Q: The target is a Streptomyces protein of the endonuclease/exonuclease/phosphatase family, possibly a single domain: EYPDGGSEDRGYLAVTTLVGGRPVRVFNTHLAQRRQEEVRAGQVEVLAAEVARHDRAIVLGDFNAVPRAPELGPMWALAADTDPGCRASTARTDACTTTTDWDSKFDYVFLRGITARTHRVRPSPHSDHHLLHTDLNQD
The starting minibinder is: LERIINLFYQLLVAKLVIDDDEDGKDATMSITLEVKNEDDVDDDDNEARAVTNDGSIDYEVGLL

Predicted complex (target, then binder):
């Protein structure tokens, strides 16, 4: 809606933890909502630059953008979502499992240097977003 | 040893479950992501938190 108002309010929380003795950086983030595509693009650029510093990373949250949205391009360049059929070139919703009650995919678990073993999405009675669960491969 | 890390920030709750067996050979990790409605916001939703079952964990908050 308004170009400058929301970008300063959004951020990420990040931790590093060891999994099998190897470090993984985990980012938890929630990007600008609605028709703030330019704001979201700036947020993704900043986030992607930080994520690129890590060989093994998980970037999860509500990106408020569908898979083919141009602003998600930098994330797709660095990582893959846990949904096995879902990619930036996927124009059809039936190849990506939607994550909201209005049949959009806005919520992602992007993996860099890590692969998913499972991807599950279940409606929640307490939110208009669905619950995401993923088991990761530990090669 | 099973480690649980809960990350809370901006209406997001991420639960990480990490199970490192002996020698780290069979380590597993799972993630549950929950996104809360904007209408369910309370005072706790405005602060970043990282909570573990086995101690403290350093975290970073960055601006976008």
């Amino acid at each position: 809606e308004y170009p400058d108002g929301g970008s300063e309010d959004r951020g990420y929380l990040a931790v590093t933890t060891l999994v099998g003795g190897r470090p993984v950086r985990v980012f938890n983030t929630h990007l600008a909502q609605r028709r703030q595509e330019e704001v979201r693009a700036g947020q993704v650029e900043v986030l992607a630059a930080e994520v690129a510093r890590h060989d093994r990373a998980i970037v999860l949250g509500d990106f408020n953008a569908v898979p083919r949205a141009p602003e998600l391009g930098p994330m797709w360049a660095l990582a893959a979502d846990t949904d096995p059929g879902c990619r930036a070139s996927t124009a059809r919703t039936d190849a990506c499992t939607t994550t909201t009650d209005w049949d959009s995919k806005f919520d992602y678990v992007f993996l860099r240097g890590i692969t998913a073993r499972t991807h599950r999405v279940r409606p929640s009675p307490h939110s208009d977003h669905h619950l995401l669960h993923t088991d990761l491969n530990q090669d | 040893l099973e480690r649980i890390i809960n990350l809370f920030y901006q209406l997001l709750v991420a639960k990480l479950v990490i199970d490192d067996d002996e020698d780290g050979k069979d380590a597993t990790m799972s993630i549950t992501l929950e996104v809360k409605n904007e209408d369910d916001v309370d005072d706790d939703d405005n602060e970043a938190r990282a909570v573990t079952n086995d101690g403290s964990i350093d975290y970073e908050v960055g601006l976008l």
Where do they meet?

A: The binder's strands pair with target strands around Tyr12 and Thr134 and cover hydrophobic target residues including Leu13, Val15, Val19, Ile58 and Leu60. Nearby lie the target's polar His30, Asp62 and His129. All structures and outcomes here are predicted, not measured, with each change judged by how a model rates the interface. Edits are always to the binder, and each step is compared with the parent, the best design so far.

Q: What does Leu12Lys/Asp20Leu do?

A: It ranks lower. Lys12 hydrogen-bonds to target His30 but gives up leucine's packing on Asn28 and Thr29, while Leu20 loses the hydrogen bond to the target's Gly20 backbone. Either could be responsible.

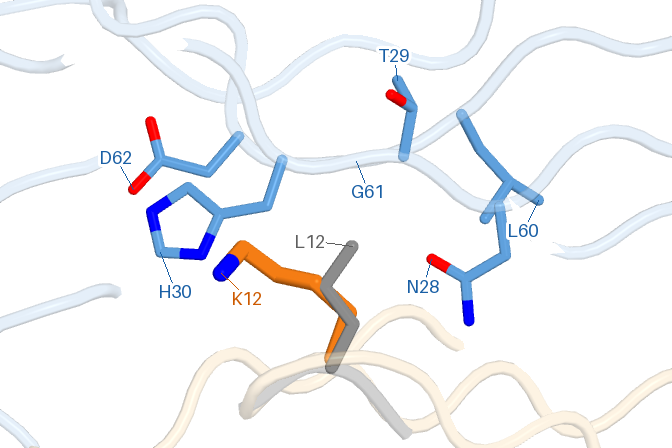
Leu12Lys near target Asn28, Thr29 and His30, with the old side chain gray, the new one orange and target residues blue. These views use one predicted model apiece and draw its polar contacts as dashes; the text follows the consensus of the predictions, so the two can differ.

Q: And Arg3Gln/Ile18Phe/Glu38Ala?

A: Predicted affinity decreases. Gln3 lacks arginine's hydrogen bonds to target Thr17 and Leu18, and Phe18 keeps target Val19 but loses Thr17. Residue 38 hardly participates, so the loosened hold around Thr17 may matter more.

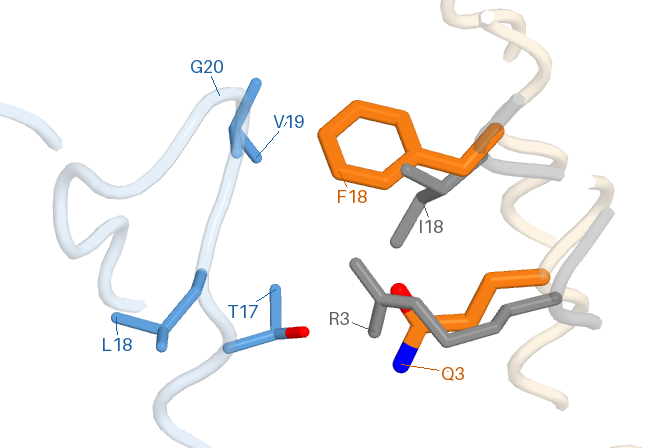
Ile18Phe and Arg3Gln beside target Thr17, Leu18 and Val19.

Q: What about Tyr9Asn/Leu33Arg?

A: The pair is predicted to destabilize the complex greatly. The binder shifts, and Asn9 lacks the ring that lay on target Gly11, Tyr12 and Leu13. Arg33 forms a salt bridge with target Asp62 but abandons the backbone pairing with Leu132. The new polar contacts apparently cannot replace what is lost.

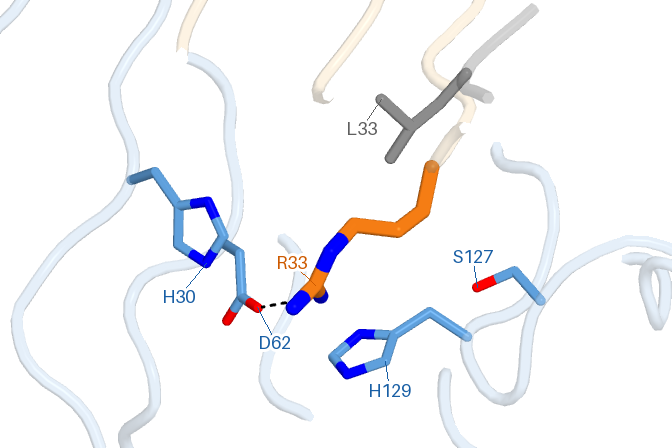
Leu33Arg near target His30, Asp62 and His129, with the old binder laid onto the new pose.

Q: How does Ser30Arg/Thr32Tyr fare?

A: The ranking barely moves. Arg30 rests on target Asp135 as serine does, and Tyr32 trades a hydrogen bond to target His133 for packing. Both positions seem to have room for larger side chains.

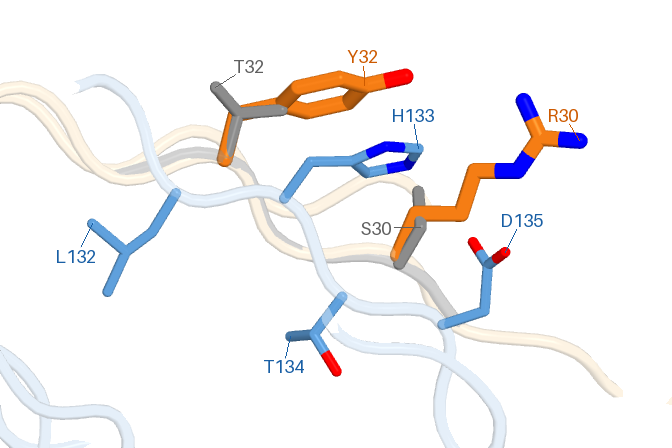
Ser30Arg and Thr32Tyr by target His133 and Asp135.

Q: Ala14Gln/Glu60Phe?

A: This ranks far lower, and no reliable bound arrangement emerges. In the parent, Ala14 sits against target Leu60 and Glu60 forms a salt bridge with target Arg25. Glutamine might crowd alanine's space, but the cause remains uncertain.

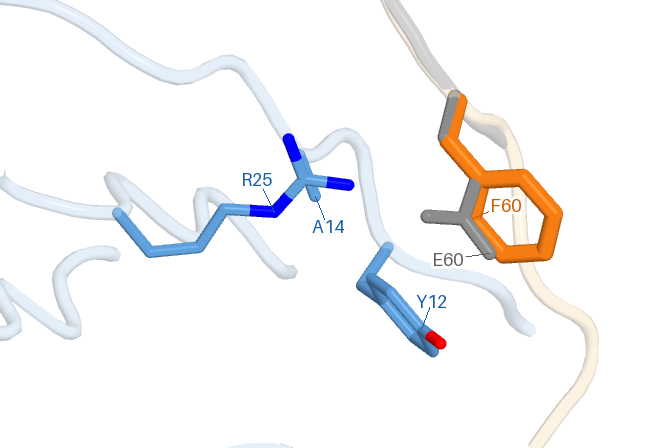
Glu60Phe with target Tyr12, Ala14 and Arg25.

Q: What happens with Arg3Lys/Asn37Asp?

A: Predicted affinity is essentially unchanged. Lys3 only grazes target Thr17, and Asp37 replaces a hydrogen bond to target Asp128 with a nearby like charge. Neither original side chain appears essential.

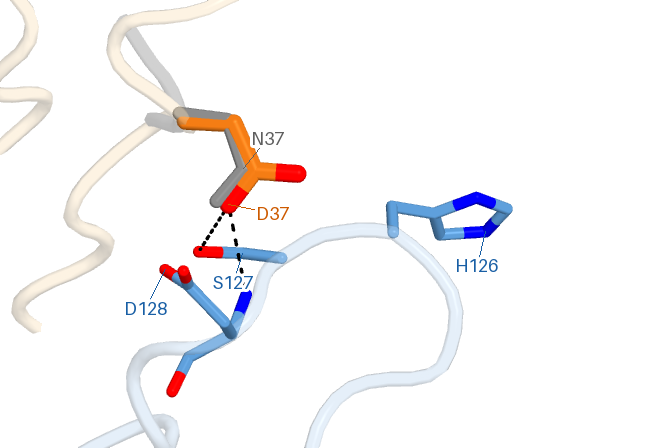
Asn37Asp near target Ser127 and Asp128.

Q: And Leu12Arg/Leu33Ile/Arg49Tyr?

A: It ranks level with the parent. Arg12 makes a salt bridge with target Asp62, Ile33 packs on target Leu60 and preserves the pairing with Leu132, and residue 49 stays peripheral. A positive charge at 12 can evidently be accommodated.

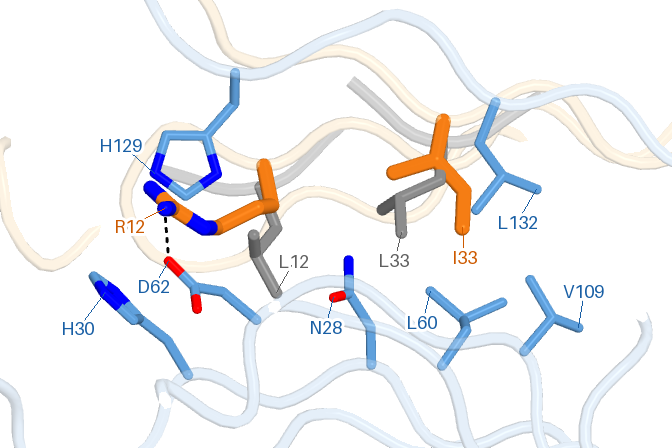
Leu33Ile and Leu12Arg near target His30, Leu60, Asp62 and Leu132.

Q: What does Asp20Glu/Asp44Glu do?

A: It is predicted to bind better and becomes the parent. The longer Glu20 keeps the hydrogen bond to target Gly20, and residue 44 stays off the interface. Elsewhere, binder Leu7 gains contact with target Val26 and Asn28, but that also occurs in lower-ranked designs, so the contacts leave the gain unexplained.

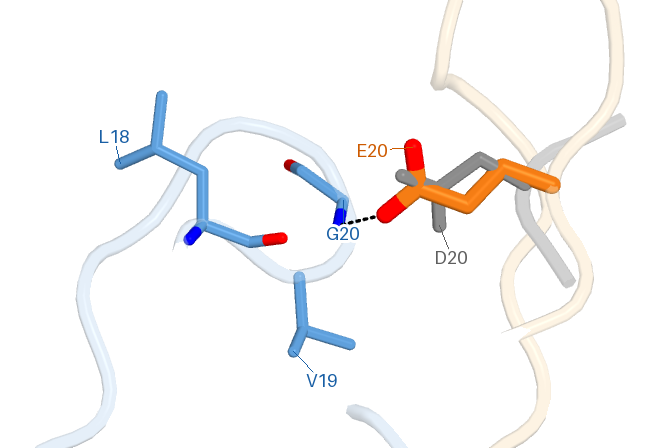
Asp20Glu beside target Leu18, Val19 and Gly20.

Q: Gln10Glu/Leu12Val/Met29Leu?

A: Predicted affinity increases, and all three carry forward. Glu10 forms a salt bridge with target Arg10, though not in every prediction. The smaller Val12 makes a backbone hydrogen bond to target Asn28, and Leu29 trades target Ile58 for Val19. Binder Tyr9 also settles onto target Asn28 and Thr29. No single edit can take the credit.

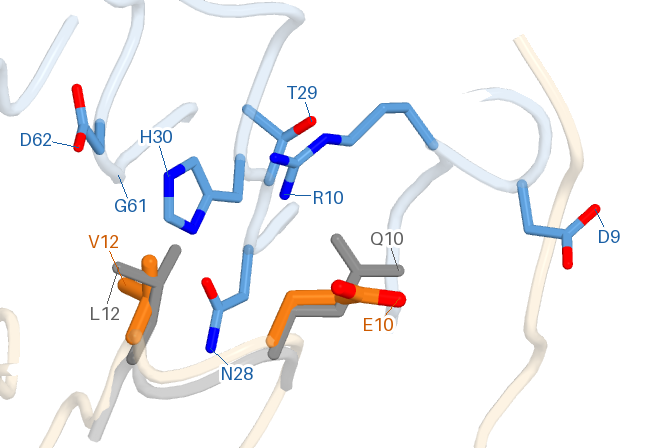
Leu12Val and Gln10Glu near target Arg10, Asn28 and His30.

Q: How about Glu34Tyr/Leu63Glu?

A: The pair is computed to be neutral. Tyr34 adds target Ser127 to its packing on Leu131, and residue 63 only brushes the target either way. The extra contact brings no evident benefit.

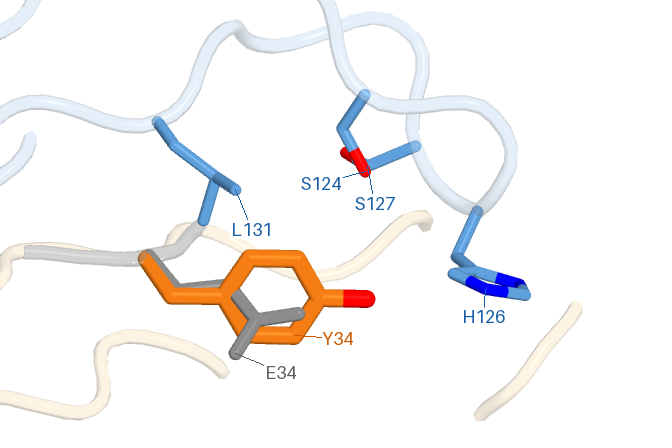
Glu34Tyr by target Ser127 and Leu131.

Q: And Glu47Lys/Ala48Pro?

A: This is predicted to stabilize the complex and becomes the parent. Contacts don't explain it: Lys47 has no lasting target partner, and Pro48, like alanine, just skims target Leu13. Proline may stiffen this binder loop, or lysine may ease repulsion among its many acidic residues.

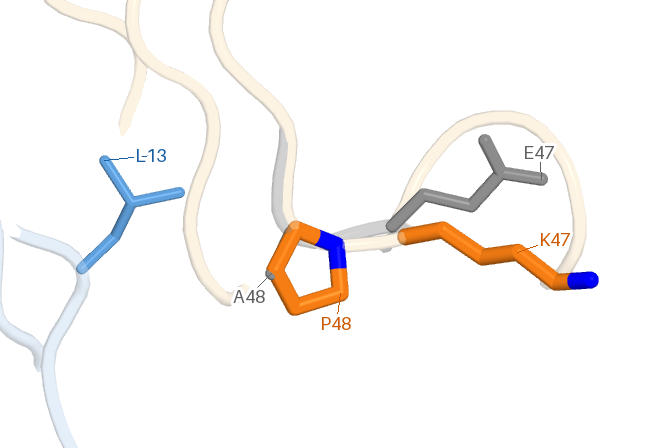
Ala48Pro and Glu47Lys with target Leu13.

Q: What does Tyr9Gln/Val61Ala do?

A: It is predicted to bind worse. Gln9 retains the hydrogen bond to target Gly11 but loses packing on Gly11 and Thr29, while residue 61 is marginal. As with Asn9, an amide seems a poor substitute for the broad ring, though neither edit appears alone.

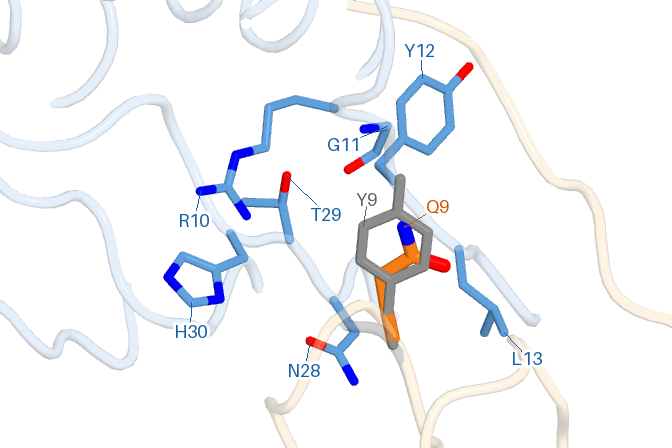
Tyr9Gln near target Gly11, Tyr12, Leu13, Asn28 and Thr29.

Q: Leu7Asn/Val35Asn/Glu60Tyr?

A: The combination is computed to be unfavorable. Asn7 loses target Val15 and Val26, and Tyr60 exchanges the salt bridge to target Arg25 for packing on Tyr12. Asn35 gains hydrogen bonds to target Asp62, Asp107 and His129, but these may do little more than replace bonds to water.

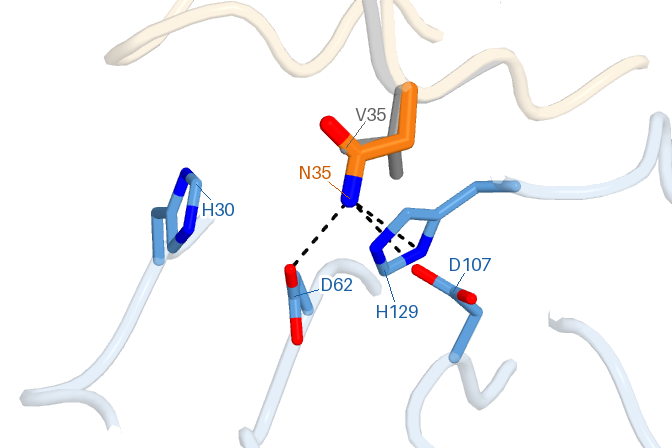
Val35Asn among target Asp62, Asp107 and His129.

Q: What about Leu7His/Phe8Trp/Arg49Gln?

A: Predicted affinity decreases sharply. His7 still touches target Leu13, Val15 and Val26 but loses the backbone hydrogen bond to Asn28. Residues 8 and 49 barely reach the target, so a polar ring on this hydrophobic patch is the likeliest cause.

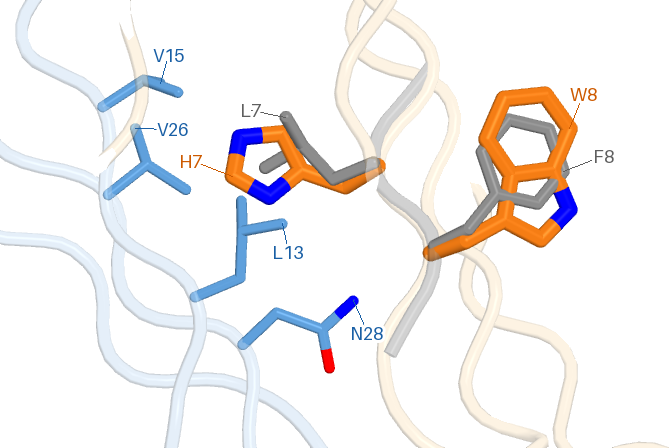
Leu7His and Phe8Trp near target Leu13, Val15, Val26 and Asn28.

Q: And Leu11Met/Leu33Glu/Glu60Asp?

A: It ranks lower. Met11 remains marginal, and Asp60 keeps the salt bridge to target Arg25. Glu33 preserves the strand pairing but brings a negative charge against target Leu60 and close to Asp107, which plausibly accounts for the drop.

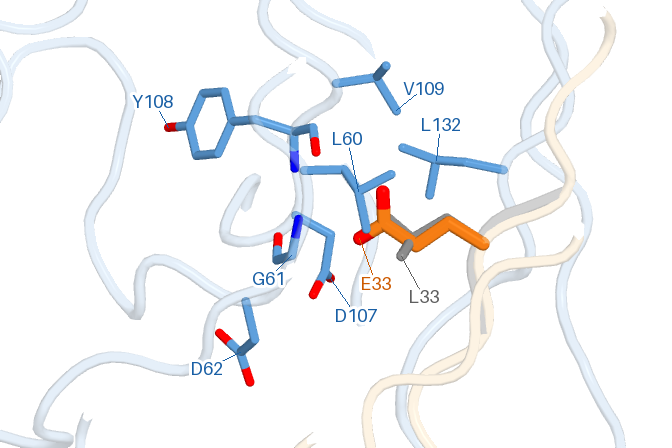
Leu33Glu near target Leu60, Gly61, Asp107 and Leu132.

Q: How does Ile5Leu/Glu20Arg/Leu29Asn fare?

A: Predicted binding stays about the same. Leu5 still covers target Thr17, and Asn29 keeps target Val19 and Leu136. Arg20 loses the hydrogen bond to target Gly20, suggesting that this bond is dispensable.

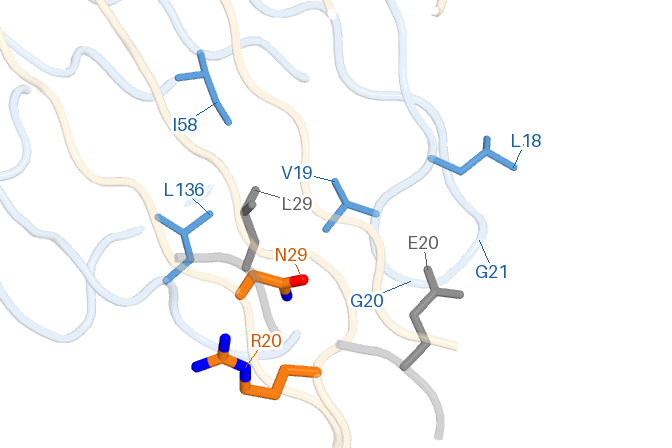
Leu29Asn and Glu20Arg by target Val19, Gly20 and Leu136.

Q: Phe8Trp/Leu29Ile?

A: The ranking holds steady. Ile29 keeps leucine's contacts and adds target Gln138, while Trp8 stays peripheral. Tolerance of Trp8 here points further toward His7 in the earlier drop, although binder Leu7 also loses its bond to target Asn28, so that bond alone is an unlikely explanation.

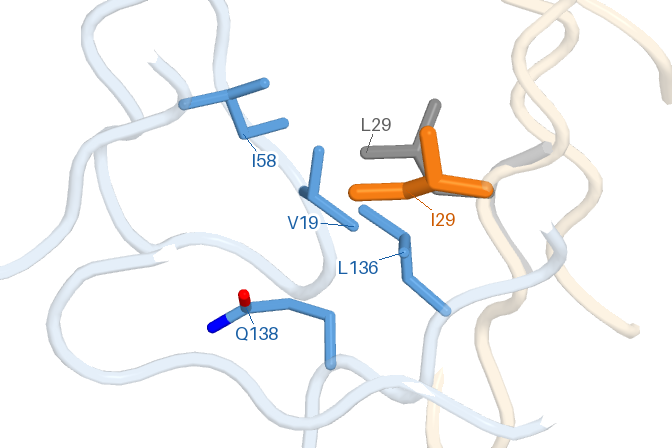
Leu29Ile near target Val19, Leu136 and Gln138.

Q: What does Glu10Ser/Ile31Gln do?

A: It is predicted to destabilize the complex. Ser10 keeps the contacts with target His30. Gln31 hydrogen-bonds to target Thr134 but leaves Ile58 and Leu60, so lost hydrophobic packing is the more probable cause.

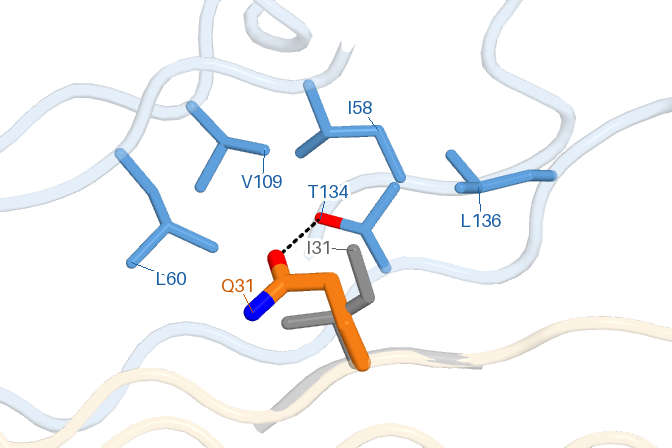
Ile31Gln among target Ile58, Leu60, Val109 and Thr134.

Q: And Glu10Asp/Glu60Leu?

A: There is no clear change in predicted affinity. Asp10 forms a salt bridge with target Arg10. Leu60 gives up the one with target Arg25, but packs on Tyr12 and keeps the backbone pairing with Ala14. That bridge looks replaceable, unless the edits offset each other.

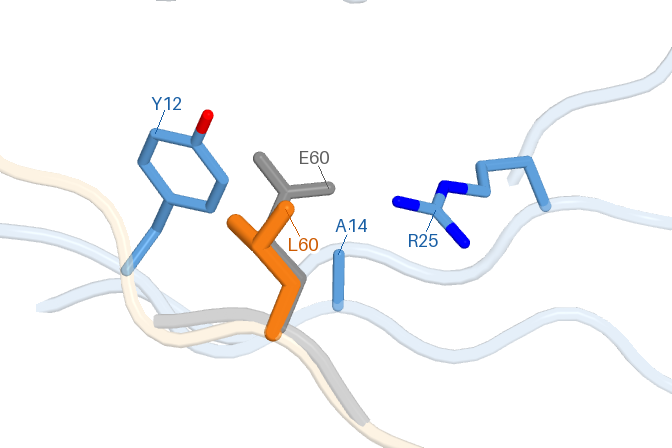
Glu60Leu with target Tyr12, Ala14 and Arg25.

Q: Which design ranks highest overall?

A: The one carrying Gln10Glu/Leu12Val/Asp20Glu/Met29Leu/Asp44Glu/Glu47Lys/Ala48Pro. It ranks far higher than the start, and its interface is predicted with confidence: LERIINLFYELVVAKLVIDEDEDGKDATLSITLEVKNEDDVDDEDNKPRAVTNDGSIDYEVGLL

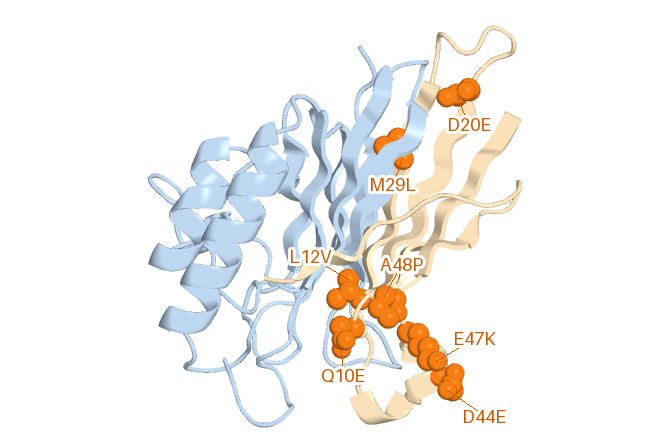
The final complex, with the target pale blue, the binder pale orange and side chains that differ from the start as orange spheres.

Q: What does this target want from a binder?

A: The predictions favor paired strands with hydrophobic side chains packed alongside. Binder residues 29, 31 and 33 pair with target Leu136, Thr134 and Leu132, while binder residues 60, 62 and 64 pair with target Ala14, Tyr12 and Arg10.

Although every edit comes with others, the pattern favors leucine at binder position 7 against target Leu13, Val15 and Val26, tyrosine at 9, isoleucine at 31 against target Ile58 and Leu60, and leucine or isoleucine at 33. More tentatively, it favors keeping 14 small and 35 nonpolar. The best design also has an acid at 10, valine at 12 and Lys47 and Pro48 in a loop, while 29, 30, 32 and 34 appear permissive.

The predictions disfavor polar replacements at 7 and 31, amides at 9 and either charge at 33, even when these offer new hydrogen bonds or salt bridges.